Biochemist: How does a binder grip a largely helical surface where acidic side chains lie beside hydrophobic ones? Covering a carboxylate costs hydration unless a polar partner replaces the water. The target is the PspA-associated protein PspAA from Aciditerrimonas ferrireducens, and the binder is a nanobody.

Target: MIVRILGEGPYEVPDEEDRALGELDGQLEAAIEAGDQTRLDEVLGALLERVRAQGRALPADDLRPSDLVLPHEGSTVAELRALLAEGATPSGLATEP

Starting nanobody: QVQLQESGGGLVQAGDSLRLSCTTSGSDFSRLVMGWFRQAPGEEREFGASIGVFGWTDYADSVKGRFTISRDNAKNTVYLQMNSLKAEDTAVYYCAARSPSGGNYRTGYDYWGQGTQVTVSS

Structure prediction before any mutation:
């Protein structure tokens, strides 16, 4: 699967990571809904670390559709809610080339 | 609270493609997890596909590789692109919504559309 980290670029992650990444994504989405910045920071950090460790970095100009688009470290609940509310791409966040 | 309206159902031939749409109102769509379920005659409603607020997708094995869920937050709309349709895909298709929580998005849906009929003839 293809996971894009905003401001960093795309990774190809082995399909056996689907369950683990899905669980972390669900926790990330729950933290944002609850307005829990501390939990957001923890889960986002774990999610990004796993993508970088288990994935293979792809060229920045790889245009294949992403299966998941993740925010950068330090993103706030307010910023992410605003980006989602702006009516972005199918992945819910603005994608970079 | 959240109202869901499906559209795009109909009668098609096996092997055809069809795209379902579901529009939402009454809540902030960008904060909803969206799903598609289906119910064949005489069967229980079953999970088809889901999409999280960041775009994480999940599919039932029976539709994986043939169906694609997507969302357009600007239009408050979730889509189900159904390719290579089979007679066994004949069902009423329901759009559903829930708030995010940890775990998987195959269950726990609070809001449901009225359904749209998809009929696939051979």
């Amino acid at each position: 699967m293809i996971v894009r980290i905003l401001g960093e670029g795309p990774y190809e992650v082995p399909d056996e990571e689907d369950r683990a990444l899905g669980e972390l994504d669900g926790q990330l989405e729950a933290a944002i809904e609850a307005g829990d910045q501390t939990r957001l920071d923890e889960v986002l950090g774990a999610l990004l670390e796993r993508v970088r460790a288990q994935g293979r970095a792809l060229p920045a100009d790889d245009l294949r559709p992403s299966d998941l688009v993740l925010p950068h470290e330090g993103s706030t609940v307010a910023e992410l809610r605003a980006l989602l509310a702006e009516g972005a791409t199918p992945s819910g966040l603005a994608t970079e080339p | 609270q959240v109202q869901l309206q499906e559209s795009g159902g109909g009668l098609v031939q096996a092997g055809d493609s069809l795209r379902l749409s579901c529009t939402t109102s009454g809540s902030d769509f960008s904060r909803l997890v969206m799903g598609w379920f289906r119910q064949a005659p005489g069967e229980e409603r079953e999970f088809g596909a889901s999409i999280g607020v960041f775009g994480w997708t999940d599919y039932a094995d029976s539709v994986k590789g043939r169906f694609t869920i997507s969302r357009d937050n600007a239009k408050n709309t979730v889509y189900l692109q159904m390719n290579s349709l089979k007679a066994e895909d004949t069902a009423v298709y329901y759009c559903a919504a829930r708030s995010p929580s940890g775990g998987n998005y195959r269950t726990g849906y609070d809001y449901w559309g009225q359904g749209t009929q998809v009929t696939v003839s051979s």

Structural biologist: Every structure and binding effect here is computed, not measured. Numbering runs sequentially along each chain, without an antibody scheme. Each round mutates the parent, the best nanobody so far.

Biochemist: What comes of valine 53 to leucine in CDR2, with tyrosine 105 to arginine in CDR3?

Structural biologist: Predicted binding is greatly improved, and this becomes the parent. Leu53 keeps valine's backbone hydrogen bond and packing with target Glu29, and also reaches Leu84. Where Tyr105 hydrogen-bonded to Glu29, Arg105 forms salt bridges with target Asp25 and Glu29 and bonds to the Gly22 backbone. Both changes look chemically suitable, but their contributions cannot be separated.

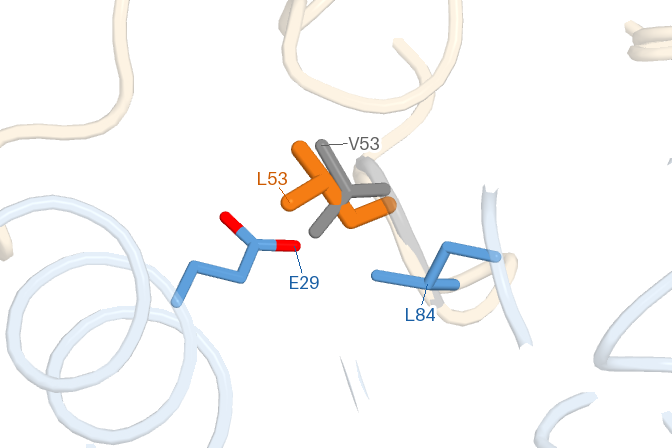
Valine 53 to leucine near target Glu29 and Leu84, with the old side chain gray, the new orange and target residues blue. Only one of the repeated predictions is pictured each time, with dashes for its possible hydrogen bonds; a bond that most other predictions lack is treated as absent in the text.

Biochemist: And leucine 53 to arginine, with arginine 105 to tyrosine?

Structural biologist: The pair is predicted to be severely damaging. No reliable binding arrangement emerges. Losing the salt bridges or placing charge beside target Leu84 could each contribute.

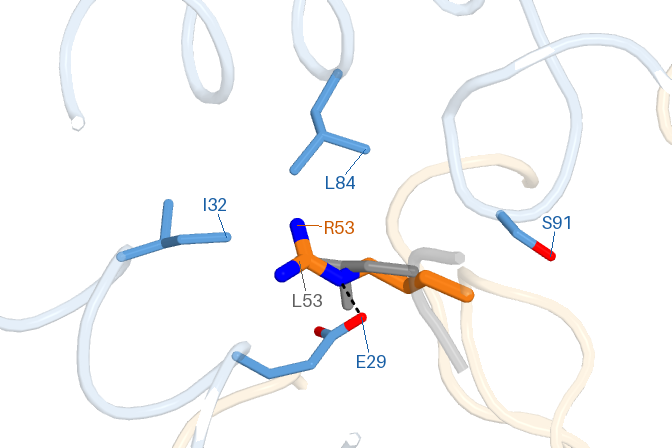
Leucine 53 to arginine, with target Glu29, Ile32, Leu84 and Ser91.

Biochemist: What about arginine 31 to phenylalanine in CDR1, plus proline 100 to leucine in CDR3?

Structural biologist: Predicted binding is sharply reduced. In the parent, Arg31 lies against target Arg81 and Pro100 against Glu29 and Glu33. The mutant's placement is too uncertain to say what replaces those contacts.

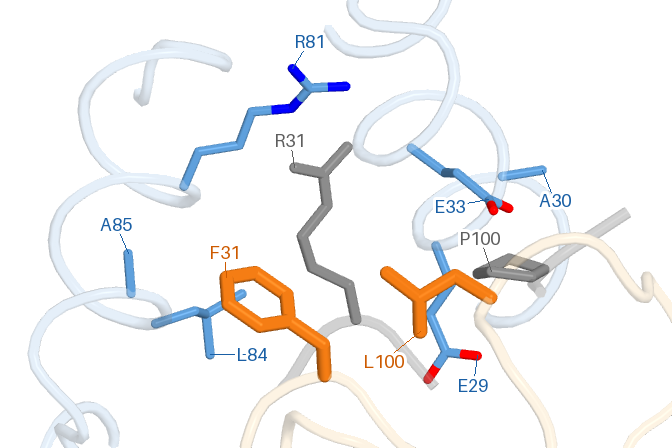
Proline 100 to leucine and arginine 31 to phenylalanine, with target Glu29, Glu33, Arg81 and Leu84.

Biochemist: Suppose we combine valine 33 to tyrosine, in CDR1, with arginine 105 to glycine?

Structural biologist: That is predicted to be very harmful, again without a dependable model of the complex. Glycine cannot supply Arg105's salt bridges, and tyrosine adds bulk where valine only grazed target Glu29. Either might be responsible.

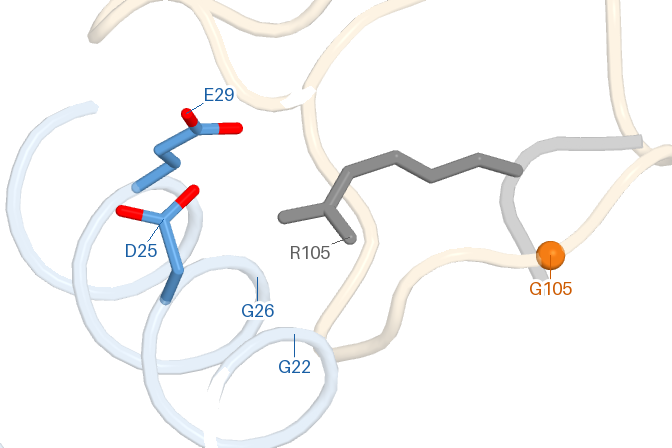
Arginine 105 to glycine, with target Gly22, Asp25, Gly26 and Glu29.

Biochemist: How does arginine 31 to phenylalanine fare alone?

Structural biologist: It is predicted to be deleterious. The ring removes a like-charge pairing and contacts target Arg81, Leu84 and Ala85, but binder Phe54 loses target Pro71, and binder Arg105 loses its Gly22 bond. Since this complex can still be modelled, Leu100 probably added to the earlier damage.

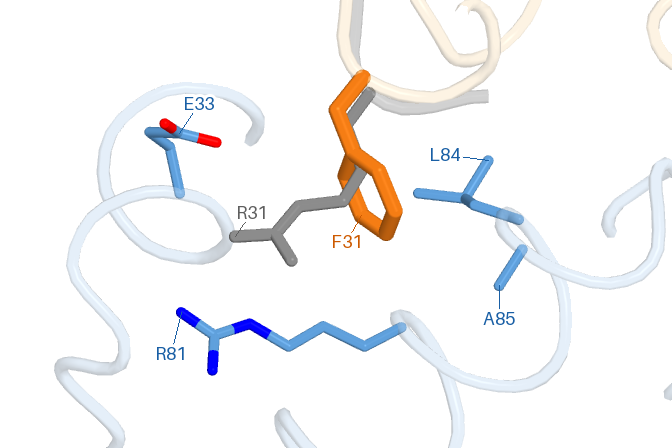
Arginine 31 to phenylalanine, with target Glu33, Arg81, Leu84 and Ala85.

Biochemist: What does tryptophan 56 to tyrosine do in CDR2?

Structural biologist: Predicted binding is improved, so Tyr56 joins the parent. Tryptophan rested on target Asp18, Gly22, Asp25 and Leu68. Tyrosine covers just Asp18 and Gly22, but hydrogen-bonds to both the side chain and backbone of Asp18. Those polar contacts apparently outweigh the broader coverage.

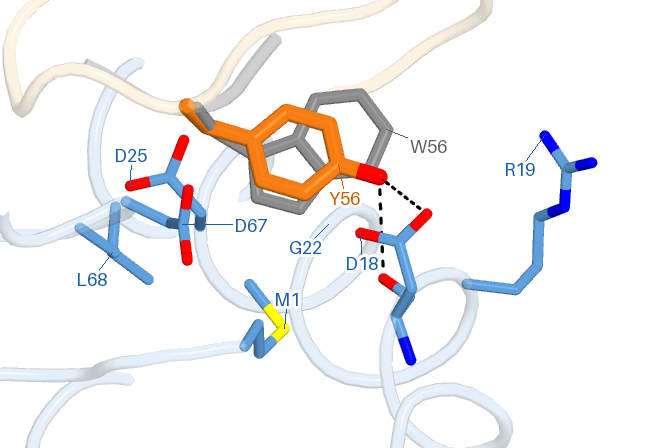
Tryptophan 56 to tyrosine, with target Asp18, Gly22, Asp25 and Leu68.

Biochemist: Then tyrosine 56 to glycine?

Structural biologist: Predicted binding is greatly reduced. The ring's packing and both bonds to target Asp18 vanish, leaving only glancing contacts. Binder Arg105 also loses its bond to target Gly22.

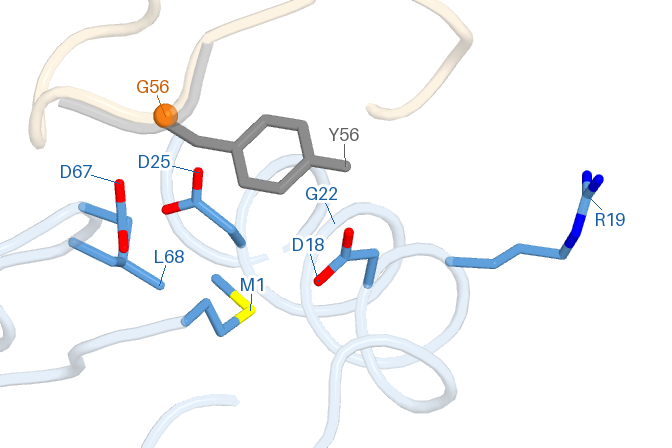
Tyrosine 56 to glycine, with target Asp18, Gly22, Asp25 and Leu68.

Biochemist: What of leucine 53 to alanine, with serine 99 to valine in CDR3?

Structural biologist: Together they are predicted to be highly deleterious. Ala53 retains contact with target Glu29 and Leu84, while Val99 presses on Glu33, which serine only brushed. Poorer filling at 53 or a nonpolar group against a carboxylate might explain it.

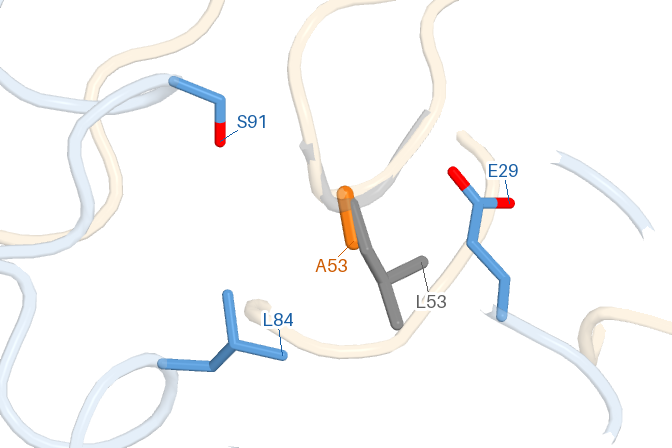
Leucine 53 to alanine, with target Glu29, Leu84 and Ser91.

Biochemist: And glycine 55 to glutamine, in CDR2?

Structural biologist: It is predicted to be neutral, and the parent keeps glycine. Glycine skims target Asp67, Leu68 and Ser91, and glutamine merely skims Ser66, Asp67, Val69 and Thr89, suggesting a peripheral position.

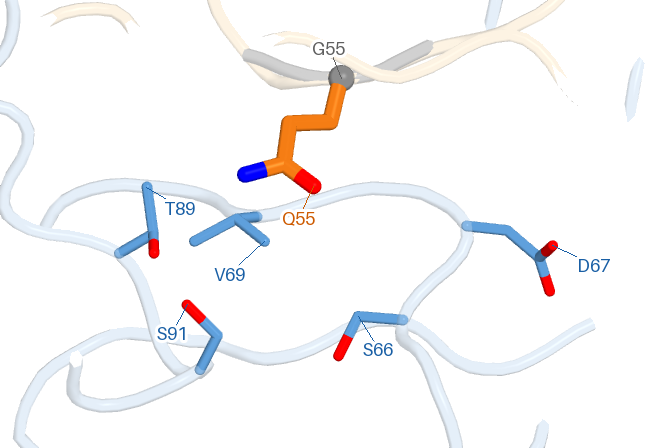
Glycine 55 to glutamine, with target Ser66, Asp67, Val69 and Thr89.

Biochemist: How about leucine 53 to serine?

Structural biologist: This is predicted to be strongly damaging. Serine still touches target Glu29 and Leu84, but neighboring binder Phe54 loses its backbone hydrogen bond to target Val69. Leucine's hydrophobic bulk may help seat the loop.

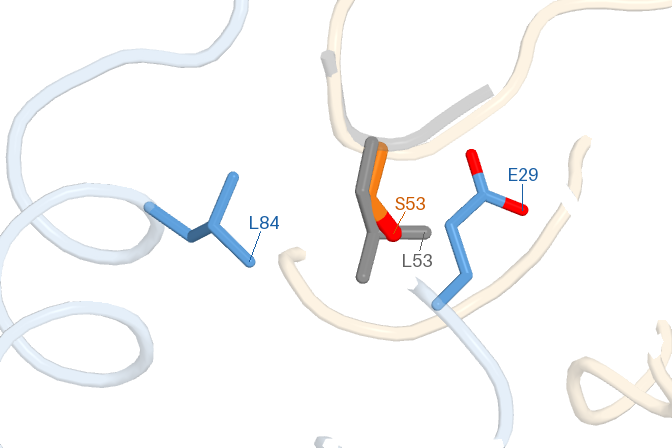
Leucine 53 to serine, with target Glu29 and Leu84.

Biochemist: Take arginine 31 to lysine with leucine 53 to isoleucine.

Structural biologist: Predicted binding is much reduced, conservative though both mutations are. Lys31 lacks the salt bridge that this parent's Arg31 makes to target Glu33, yet stays near the positive Arg81. Ile53 keeps target Glu29 but loses Leu84. Both losses could matter.

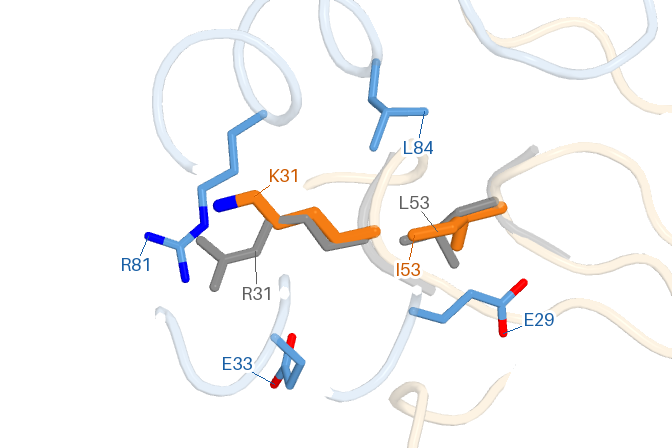
Leucine 53 to isoleucine and arginine 31 to lysine, with target Glu29, Glu33, Arg81 and Leu84.

Biochemist: What happens with tyrosine 56 to asparagine?

Structural biologist: It is predicted to be very harmful. Asparagine can hydrogen-bond, but seems too short to replace tyrosine at target Asp18. The bonds from binder Phe54 to target Val69 and binder Arg105 to target Gly22 also disappear.

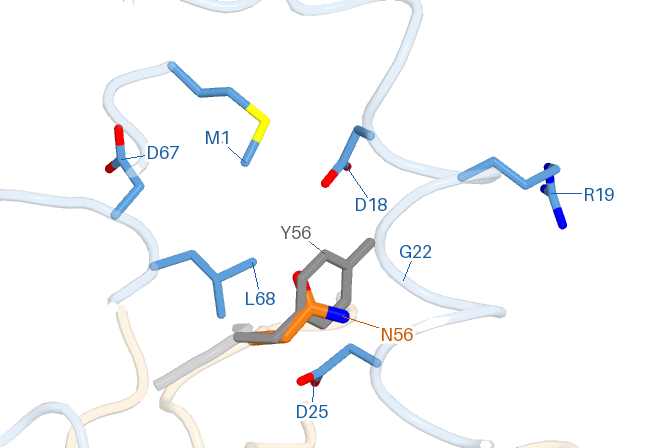
Tyrosine 56 to asparagine, with target Asp18, Gly22, Asp25 and Leu68.

Biochemist: And valine 33 to asparagine?

Structural biologist: The mutation is predicted to be beneficial and is carried forward. Valine hardly reached target Glu29, whereas the similarly sized asparagine hydrogen-bonds to it, plausibly giving the carboxylate a polar partner without crowding.

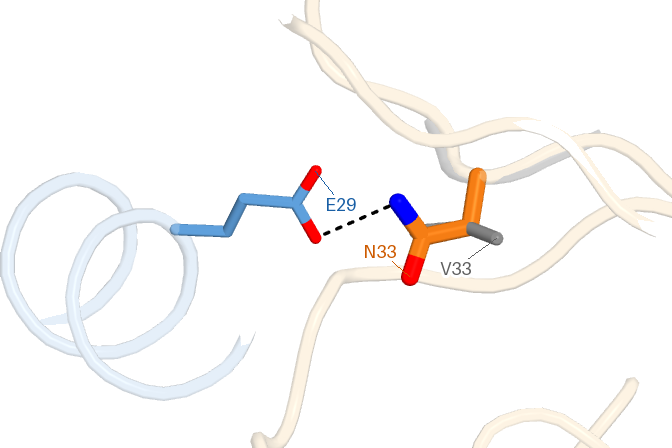
Valine 33 to asparagine, with target Glu29.

Biochemist: What does proline 100 to arginine bring?

Structural biologist: Predicted binding is greatly reduced. Proline sat against target Glu29 and Glu33, while arginine scarcely meets Glu33 and makes no salt bridge. Binder Ser101 moves against target Glu29 and Ala30, and binder Arg31 loses its Glu33 bridge. Proline's compact, rigid ring probably shapes this loop.

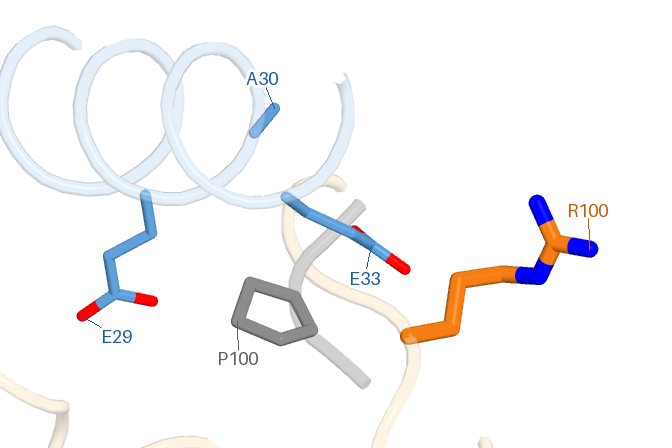
Proline 100 to arginine, with target Glu29, Ala30 and Glu33.

Biochemist: How do arginine 31 to lysine and tyrosine 56 to serine fare together?

Structural biologist: They are predicted to be severely deleterious. Lysine again misses target Glu33. Serine trades tyrosine's Asp18 bonds for one to target Asp25, and binder Arg105 loses target Gly22. This fits the other small residues at 56, though lysine may share the blame.

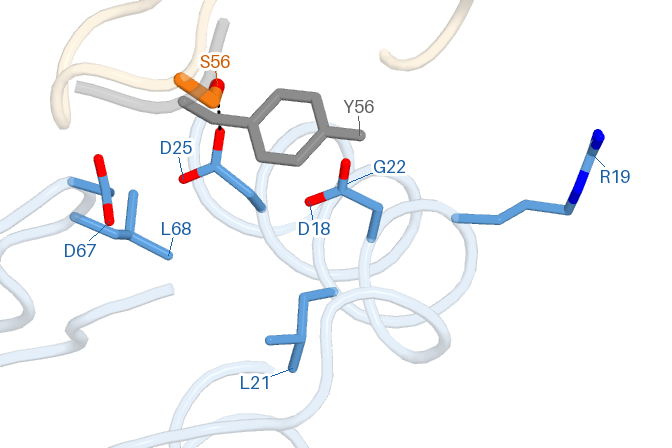
Tyrosine 56 to serine, with target Asp18, Gly22, Asp25 and Leu68.

Biochemist: And arginine 31 to tyrosine?

Structural biologist: It is predicted to be harmful. Tyrosine bonds to the target Arg81 backbone and contacts Leu84, and binder Ser30 gains a bond to that leucine's backbone. The Glu33 salt bridge is gone, however, and the gains apparently do not compensate.

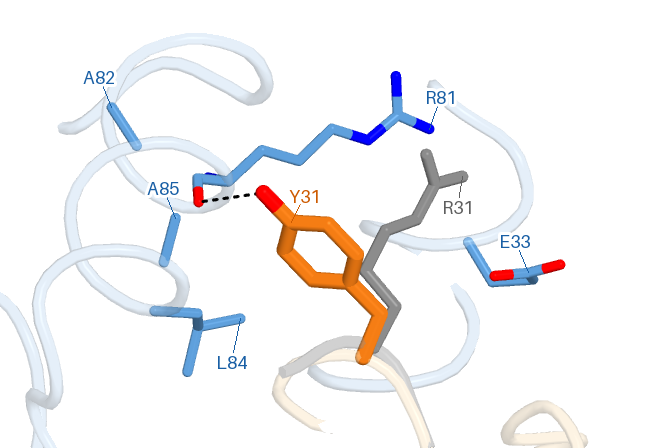
Arginine 31 to tyrosine, with target Glu33, Arg81 and Leu84.

Biochemist: What about leucine 53 to isoleucine by itself?

Structural biologist: Predicted binding is reduced. Isoleucine preserves leucine's backbone bond to target Glu29 and its packing on Glu29 and Leu84, so the contacts offer no explanation. Branching nearer the backbone may fit less well.

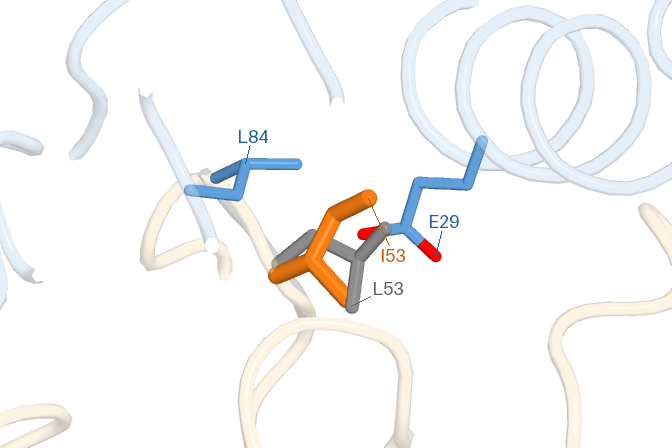
Leucine 53 to isoleucine, with target Glu29 and Leu84.

Biochemist: Which design stands best overall?

Structural biologist: The one carrying Asn33, Leu53, Tyr56 and Arg105. Its predicted binding is greatly improved over the start, and its interface is modelled with confidence.

Final nanobody: QVQLQESGGGLVQAGDSLRLSCTTSGSDFSRLNMGWFRQAPGEEREFGASIGLFGYTDYADSVKGRFTISRDNAKNTVYLQMNSLKAEDTAVYYCAARSPSGGNRRTGYDYWGQGTQVTVSS

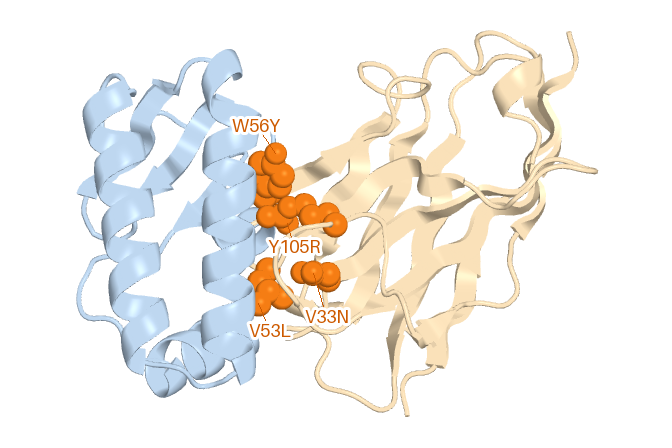
The final complex, with the target pale blue, the binder pale orange and side chains differing from the start as orange spheres.

Biochemist: So what does this target want?

Structural biologist: The predictions favor well-placed polar partners for its acids, around a hydrophobic center. Binder Tyr56 bonds to target Asp18, and Asn33 to target Glu29. Binder Arg105 pairs with target Asp25, and Arg31 with target Glu33 despite the nearby Arg81. At the center, binder Leu53 meets target Leu84, while Phe54, never varied, lies against target Leu28, Ile32, Pro71 and Leu84. Proline is favored at binder position 100, and 55 tolerates glutamine.

The predictions argue against small side chains at binder position 56, serine or isoleucine at 53, and aromatic rings at 31. Positive charge alone is not enough for this acidic surface, as arginine at 100 suggests: it needs a position from which it can pair with a carboxylate without disturbing its neighbors.